The starting design is a 63-residue minibinder with three helices, set against a lipocalin-like domain-containing protein from a Marinimicrobia bacterium.

Target sequence: MRRILILSFALFLFSCEDEKEKTSDSNLVGTWNLSNMGEYENAANCSGAIDNTGWAFAQAFGMTGSLDFKTDGSGTISVTVLGMSESGQFSWSEGKNEFCVEGECIPFKVEGNTLSYDDKQDAYCEDNDGNETSQTSESSCNNAGNIWYDASCTVSEYTKQ

Starting design: MSEREKFLELIAELVSEDPEAFRLYNEMLEAFAEENPDSEKAMRALNRFIRFMAKRLKERRKR

Predicted structure:
């Protein structure tokens, strides 16, 4: 719920610094459908070769997703997978290629009818209730009976409907 | 013969052979099967499983 972590199957807090061409004059308003996902070889820098194998597994589970940009500066991100549907709200502004959730913004790129963004996540330890713990290594996390998530950087691509 | 069936067969094969694949798969299934599922938790469990499967598949198909 908070921070739209559900919708961040590939979405996480900020900020791969891709500072080029932040402004795109595109018809953002409308619906964009999730059409590809990939994982960068170098998670720390969101760089290197992109592996789309996880997207093939996600599609096998029937994952679909969409972004809906509305004229009032609001938007909805939606994901459906394995019979579960979730959505979240974001805000956006004309002249800025970013969408924001709870004051945290993620830049995106638009090229023609393709919108893409990176979602970088540092490694972390999570308890069984979904709370981040103080363990900072996989071994200490596992010894505490918690769940370790490796660092990742995932690119998501959406195609305008 | 479909792409979906191919990946489902890969899941079944790895889950039967790899204890970690088995654990992650069942954690995912349990999260989705809860009476009142926590969708954030379920989506994270799915992502963890998918990433593990992709890693193992890449190791097997090493060129």
């Amino acid at each position: 719920m908070r921070r739209i972590l559900i919708l961040s199957f590939a979405l996480f807090l900020f900020s791969c610094e891709d500072e080029k061409e932040k402004t795109s004059d595109s018809n953002l308003v409308g619906t964009w459908n999730l059409s590809n996902m990939g994982e960068y070889e170098n998670a720390a820098n969101c760089s290197g070769a992109i592996d789309n194998t996880g997207w093939a597994f996600a599609q096998a589970f029937g994952m679909t997703g969409s972004l809906d940009f509305k004229t009032d500066g609001s938007g909805t991100i939606s994901v459906t997978v394995l019979g579960m549907s979730e959505s979240g709200q974001f805000s956006w502004s004309e002249g800025k290629n970013e969408f924001c959730v709870e004051g945290e913004c993620i830049p995106f790129k638009v090229e023609g009818n393709t919108l893409s963004y990176d979602d970088k996540q540092d490694a972390y330890c999570e308890d069984n209730d979904g709370n981040e713990t103080s363990q900072t290594s996989e071994s200490s996390c596992n010894n505490a009976g918690n769940i370790w998530y490796d660092a990742s950087c995932t690119v998501s691509e959406y195609t305008k409907q | 013969m479909s792409e979906r069936e191919k990946f489902l067969e890969l899941i079944a094969e790895l889950v039967s052979e790899d204890p970690e694949a088995f654990r992650l798969y069942n954690e995912m299934l349990e999260a989705f099967a809860e009476e009142n599922p926590d969708s954030e938790k379920a989506m994270r469990a799915l992502n963890r499983f998918i990433r593990f499967m992709a890693k193992r598949l890449k190791e097997r198909r090493k060129r």

All three binder helices meet the target helix bearing F57 and F61, surrounding these aromatic rings with binder F7, I11, M28, L46, F49, I50, M53 and L57. Binder F32, P37 and M43 cover a second hydrophobic patch, target V81, L82 and M84. Binder R44 and R51 form salt bridges with target E126 and E39, respectively.

Every structure and binding outcome here is computed, not measured. Each round makes substitutions in the incumbent, the best design so far.

## Round 1

Problem: Is complex formation favoured or disfavoured by E40D + M43K?

Solution: Strongly disfavoured, in the prediction. Binder M43 originally rests on target V81 and M84, while binder E40 only grazes target I6. Burying a lysine's charge against that patch could be costly, but the variant yields no reliable pose to support an explanation.

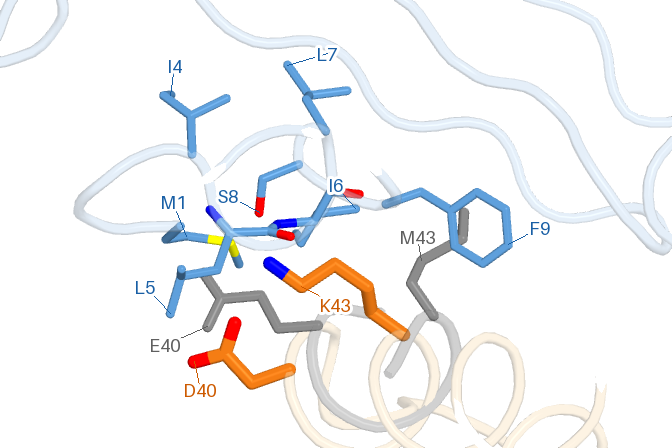
E40D + M43K overlaid on the earlier pose near target I4, L5 and I6, with old side chains gray, new ones orange and target residues blue. Throughout, dashed lines are the polar contacts of just the one model drawn; only those that persist from model to model count as bonds in the text.

## Round 2

Problem: Would the M28V + K58E variant bind more weakly than the incumbent, or more strongly?

Solution: Much more weakly, as modelled. The shorter valine loses binder M28's hold on target F61 and L82, and binder E58 brings a negative charge close to target D51. Lost packing and repulsion may both contribute.

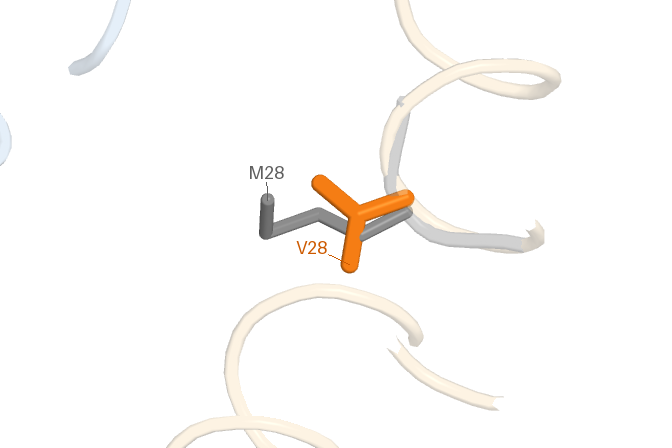
M28V with the old binder overlaid on the new pose, and no target residue near enough to draw.

## Round 3

Problem: R4L + M43F: keep or toss, for binding?

Solution: Either; predicted binding is about the same, so the starting design stays. Binder L4 still touches target A60 but cannot make arginine's hydrogen bond to its backbone. Binder F43 extends its reach to target S85 and E86, while binder I11 and I50 lose some packing. The changes may cancel.

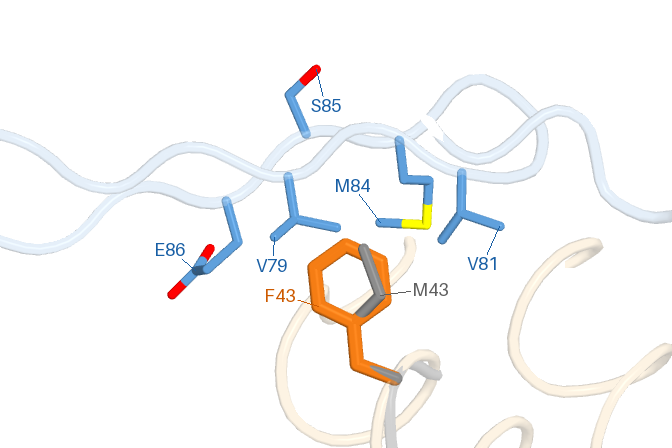
M43F near target V81, M84, S85 and E86, with the old binder overlaid on the new pose.

## Round 4

Problem: Relative to the incumbent, is R51K + L57Y a tighter or a looser binder?

Solution: Tighter, by prediction, and both substitutions carry forward. Binder K51 trades arginine's salt bridge to target E39 and its backbone hydrogen bonds for packing against target Y124 and Y149. Binder Y57 covers target T53 as well as F57, plausibly because its ring is broader. Elsewhere, binder R23 gains hydrogen bonding to target N128. Neither substitution can be credited alone.

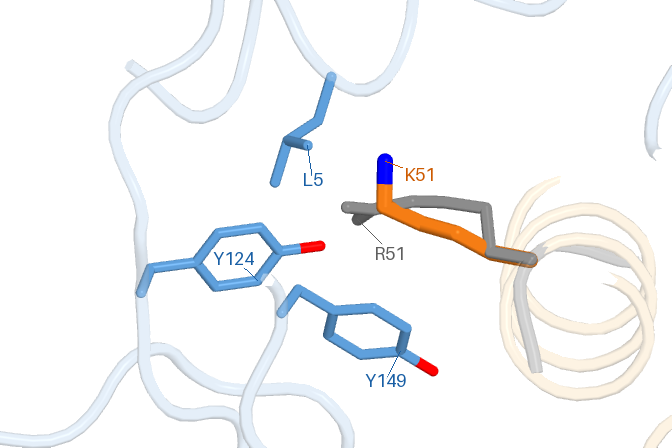
R51K near target L5, Y124 and Y149, with the old binder overlaid on the new pose.

## Round 5

Problem: Does F32Q + L46Y favour or disfavour complex formation?

Solution: It is predicted to disfavour it. Binder Q32 retains target L82 but loses M84, and binder Y46 meets the same target F61 and V81 as leucine did. Both bring polar groups to a hydrophobic surface, which may not repay them for shedding water.

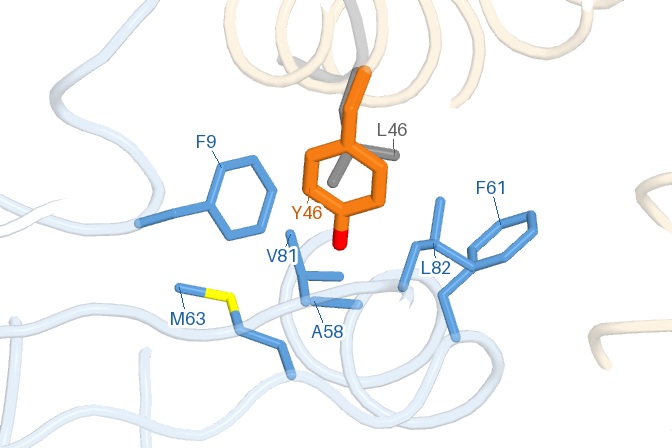
L46Y among target F61, M63, V81 and L82.

## Round 6

Problem: Would R23E + A54I bind more weakly or more strongly than the incumbent?

Solution: Probably neither; computed binding is roughly equal, and the incumbent stays. Binder E23 gives up arginine's hydrogen bonds to target N128, while binder I54 settles against target T53, G54 and F57, which alanine only brushed. Added packing may offset the polar loss.

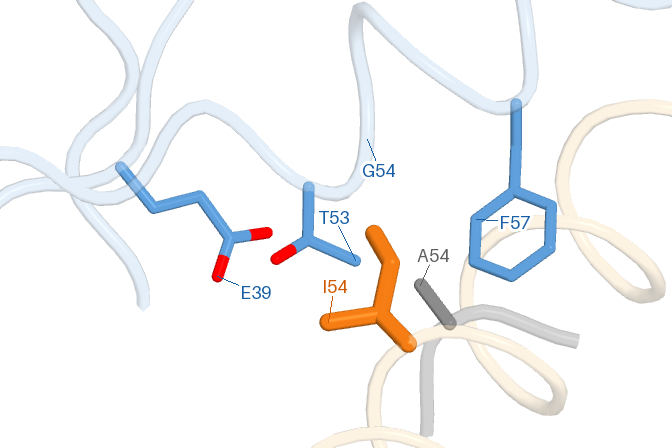
A54I beside target T53, G54 and F57.

## Round 7

Problem: I50L + K51M: keep or toss?

Solution: Toss; modelled binding worsens. Binder L50 holds target F57, A58 and F61 but loses G54, suggesting that isoleucine's branching fits better. Binder M51 loses lysine's packing against target Y124 and Y149. The pose also shifts, making the cause hard to place.

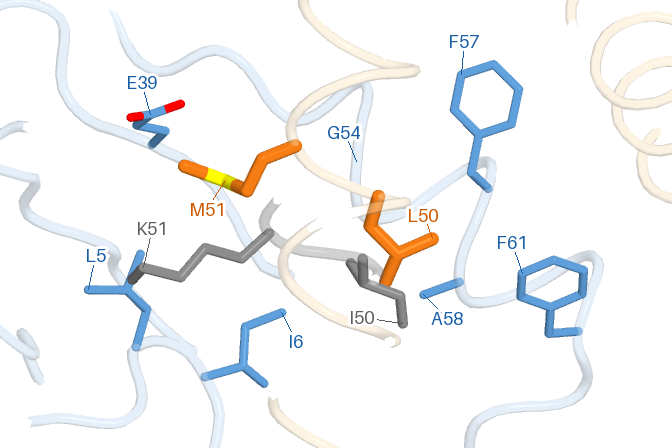
I50L + K51M near target E39, G54, F57, A58 and F61.

## Round 8

Problem: Is R4S + F7L a tighter or a looser binder than the incumbent?

Solution: Neither; predicted affinity roughly matches, and the incumbent remains. Binder S4 loses the hydrogen bond to target A60. Binder L7 preserves phenylalanine's contacts with target A56 and F57 and adds A60, so an aromatic ring may be unnecessary here.

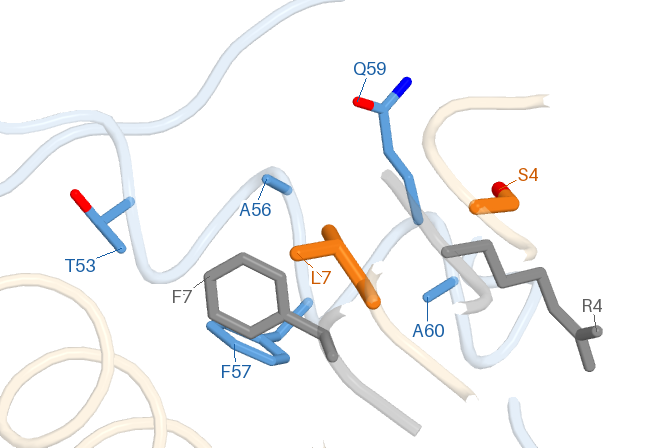
R4S + F7L beside target A56, F57, Q59 and A60.

## Round 9

Problem: Is complex formation favoured or disfavoured by R23H + M53W?

Solution: Heavily disfavoured, as computed. Binder H23 loses arginine's hydrogen bonds to target N128. Binder W53 touches target T53 as well as F57, but neighbouring binder I50 parts from target G54 and A58. Since round 6 tolerates losing those hydrogen bonds, crowding by tryptophan seems the likelier cause.

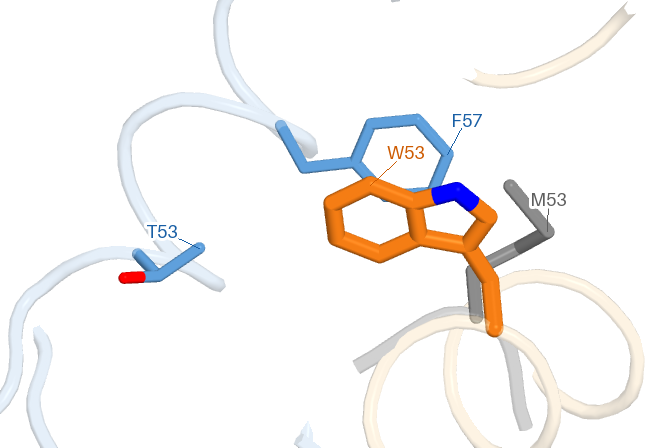
M53W beside target T53 and F57.

## Round 10

Problem: Would F52V + M53F weaken or strengthen the incumbent's binding?

Solution: Weaken it greatly, the prediction suggests. Binder V52 loses phenylalanine's contact with target I147. Binder F53 meets target F57 as methionine did, yet binder R4 and L8 lose interactions with target A60. A rigid ring at position 53 may disturb the surrounding fit.

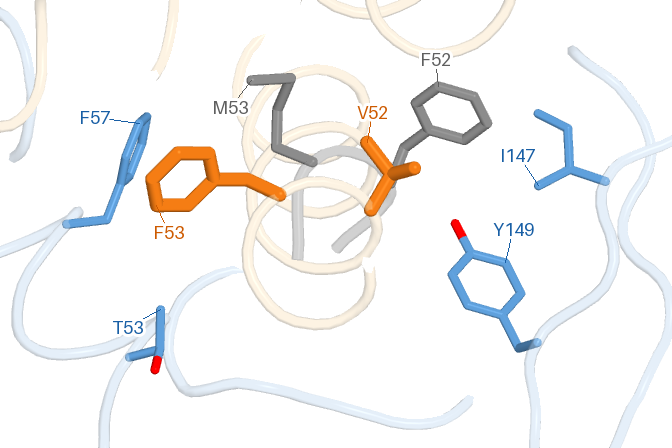
F52V + M53F with target T53, F57, I147 and Y149.

## Round 11

Problem: For binding, is R4A + A42I one to keep or toss?

Solution: Toss; predicted binding falls sharply. Binder A4 loses target A60, binder I42 presses on the target M84 that alanine only skimmed, and the pose moves. Other variants tolerate losing R4, so bulk at position 42 is a suspect, though it is not tested alone.

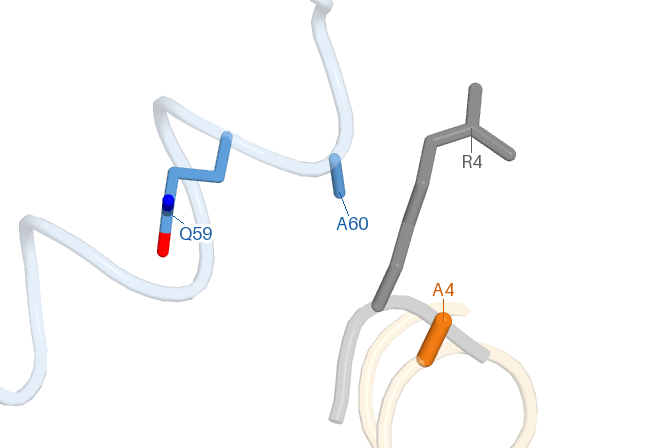
R4A near target Q59 and A60.

## Round 12

Problem: Compared with the incumbent, does R4L + F32T bind more tightly or more loosely?

Solution: Far more loosely, as modelled. Binder L4 keeps contact with target A60 without the hydrogen bond, as in round 3. Binder T32 scarcely reaches target L82 and M84, which phenylalanine covered. Together with round 5, this suggests that position 32 needs a large hydrophobic side chain.

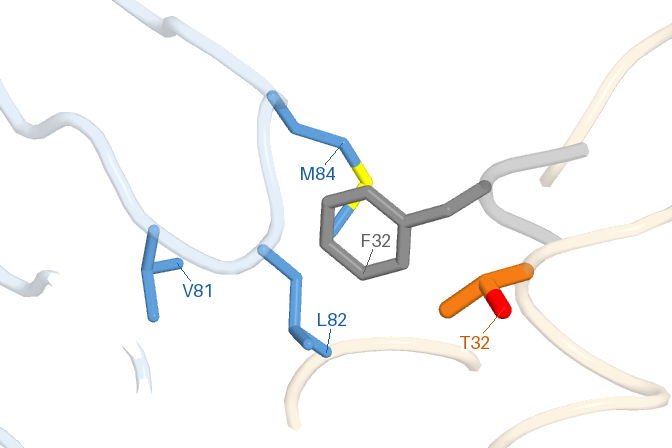
F32T near target V81, L82 and M84.

## Round 13

Problem: Does P37L + A54V favour or disfavour complex formation?

Solution: It favours it in the prediction, and both substitutions join the incumbent. Binder L37 touches target M84, as proline did, while binder V54 turns alanine's glancing contact with target T53 and F57 into packing. Fuller hydrophobic coverage may help, but isoleucine packs here too in round 6 without a net gain, so valine cannot take sole credit.

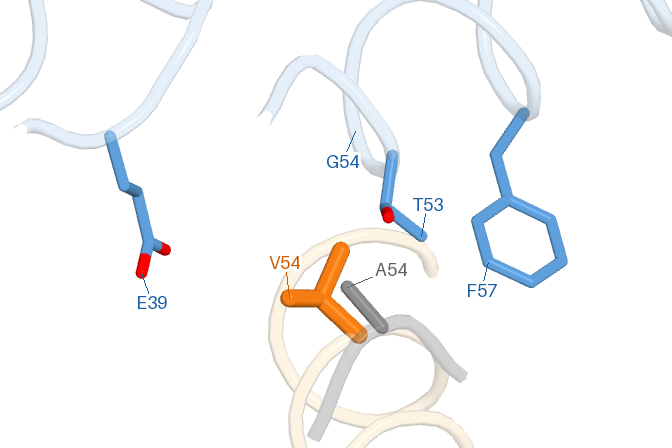
A54V beside target T53, G54 and F57.

## Round 14

Problem: Would the I11Y + E40W variant bind more weakly than the incumbent, or more strongly?

Solution: Much more weakly, by prediction. Binder Y11 retains target F61 but loses isoleucine's contact with target F57. The pose shifts, and binder W40 meets target F99, V101 and I106, whereas glutamate hardly touched the target. Tyrosine may fit poorly beside the aromatic pair, or tryptophan may draw the binder out of place.

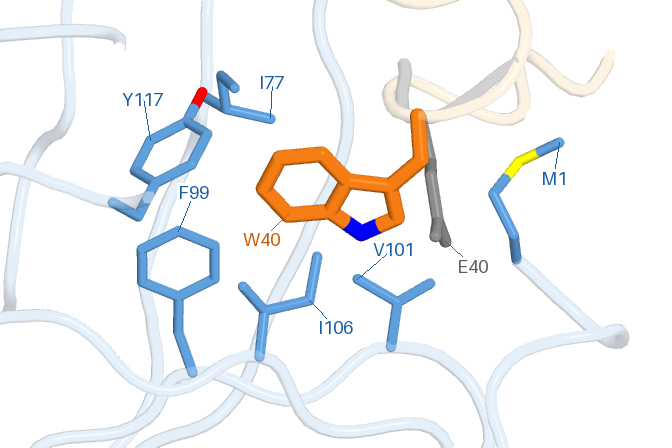
E40W near target F99, V101 and I106, with the old binder overlaid on the new pose.

## Round 15

Problem: S39K + M53A: keep or toss, for binding?

Solution: Keep; computed binding improves, and both carry forward. Binder K39 retains serine's packing against target M84 and E86, adding a salt bridge to E86 and a hydrogen bond to the backbone of target S85. Binder A53 still touches target F57 despite its size. Charge pairing, reduced crowding or both could explain the gain.

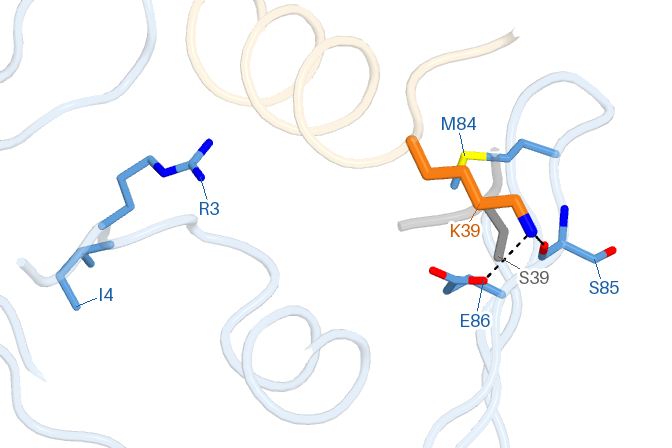
S39K beside target M84, S85 and E86.

## Round 16

Problem: Relative to the incumbent, is R4S + E40W tighter or looser?

Solution: Neither; modelled affinity is about equal, so the incumbent stands. Binder S4 again loses the hydrogen bond to target A60. Binder W40 finds target I4, A10 and L13, where glutamate had no consistent partner. These differ from its partners in round 14, suggesting that tryptophan has no defined pocket.

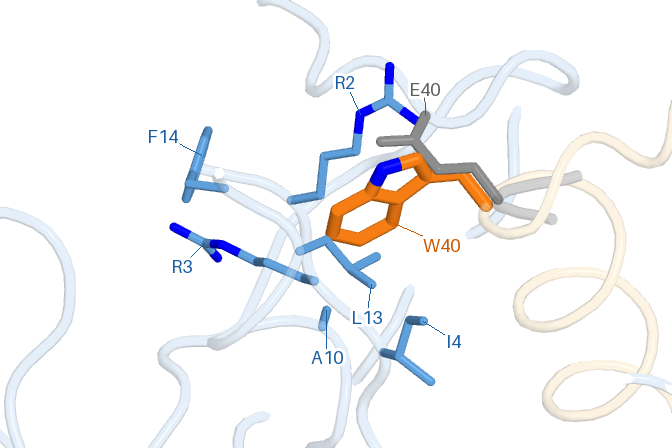
E40W near target I4, A10 and L13.

## Round 17

Problem: Is complex formation favoured or disfavoured by F7R + L37M?

Solution: Disfavoured, as predicted. Binder R7 still meets target A56 and F57, and binder M37 still meets target M84, so the contacts do not explain the result. One possibility is that arginine's charge suits this nonpolar spot less well than phenylalanine or leucine does.

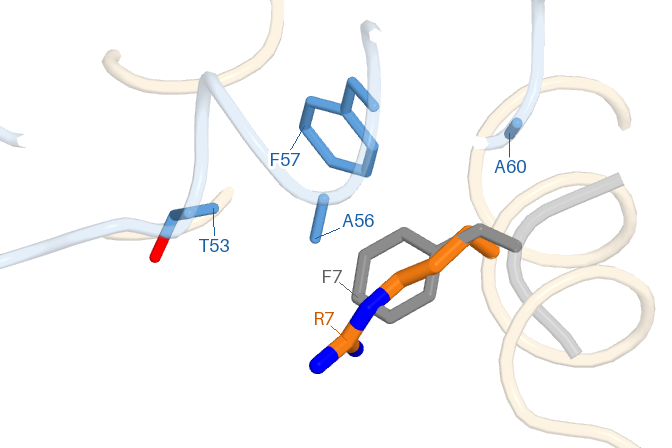
F7R beside target A56, F57 and A60.

## Round 18

Problem: Would L46W + I50E bind more weakly or more strongly than the incumbent?

Solution: Far more weakly, as computed. Binder W46 spreads beyond leucine's partners, target F61 and V81, but binder E50 keeps only target F57, losing G54, A58 and F61. Burying a carboxylate in this hydrophobic centre is probably costly, and tryptophan's wider contact could reflect crowding.

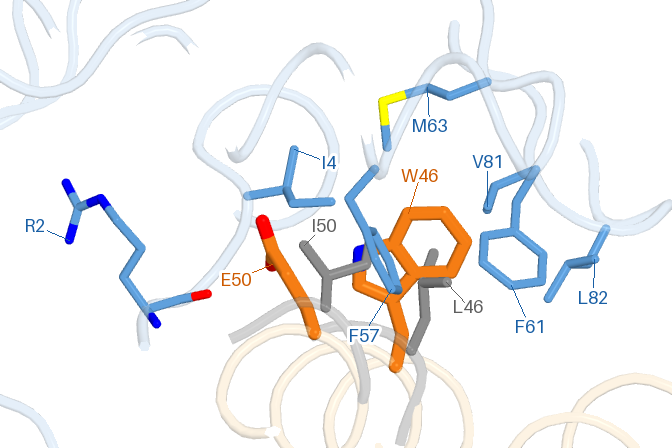
L46W + I50E among target F57, F61, M63, V81 and L82.

## Round 19

Problem: A53L + Y57L: keep or toss?

Solution: Toss; binding is expected to worsen. Binder L53 touches target F57 just as alanine did, while binder L57 loses tyrosine's contact with target T53. This fits a preference for a small residue at 53 and a broad ring at 57, without separating the two.

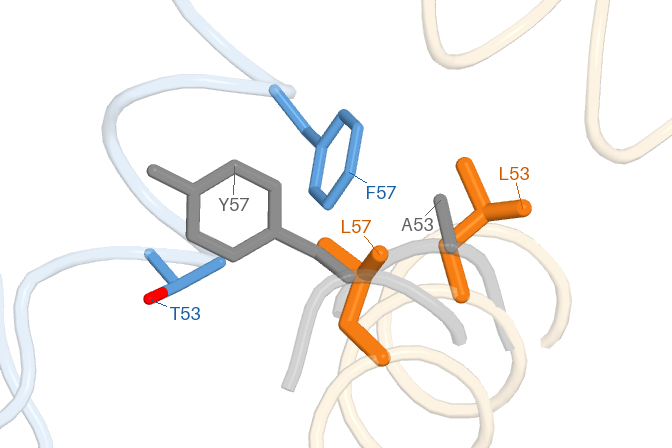
A53L + Y57L beside target T53 and F57.

## What the target wants

The best design combines P37L + S39K + R51K + M53A + A54V + L57Y, from rounds 4, 13 and 15. Its predicted binding is far better than the starting design's, and its interface is modelled with confidence.

Final design: MSEREKFLELIAELVSEDPEAFRLYNEMLEAFAEENLDKEKAMRALNRFIKFAVKRYKERRKR

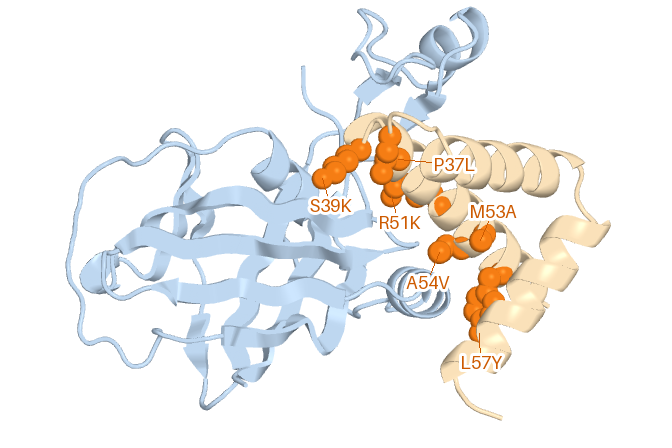
The whole final complex, with the target pale blue, the binder pale orange and side chains that differ from the start as orange spheres.

The predictions favour a closely fitted hydrophobic surface around target F57 and F61, built from binder I11, M28, L46, F49 and I50, with phenylalanine or leucine at position 7. Beside target T53 and F57, they favour a small A53, a modest V54 and an aromatic Y57 on the binder. The target's V81, L82 and M84 patch suits a large nonpolar binder residue at 32, supported by L37 and a hydrophobic residue at 43.

Around these patches, the favoured design offers positive charge: binder K39, R48, K51 and K58 pair with target E86, E126, E39 and D51, respectively. Binder positions 4, 23 and 40 appear more negotiable.

Because substitutions come in pairs, these preferences remain inferences. The predictions argue against charge at binder positions 7, 43 and 50, an acidic residue facing target D51, smaller side chains at binder 28 and 32, and extra bulk at binder 11, 42, 46 and especially 53.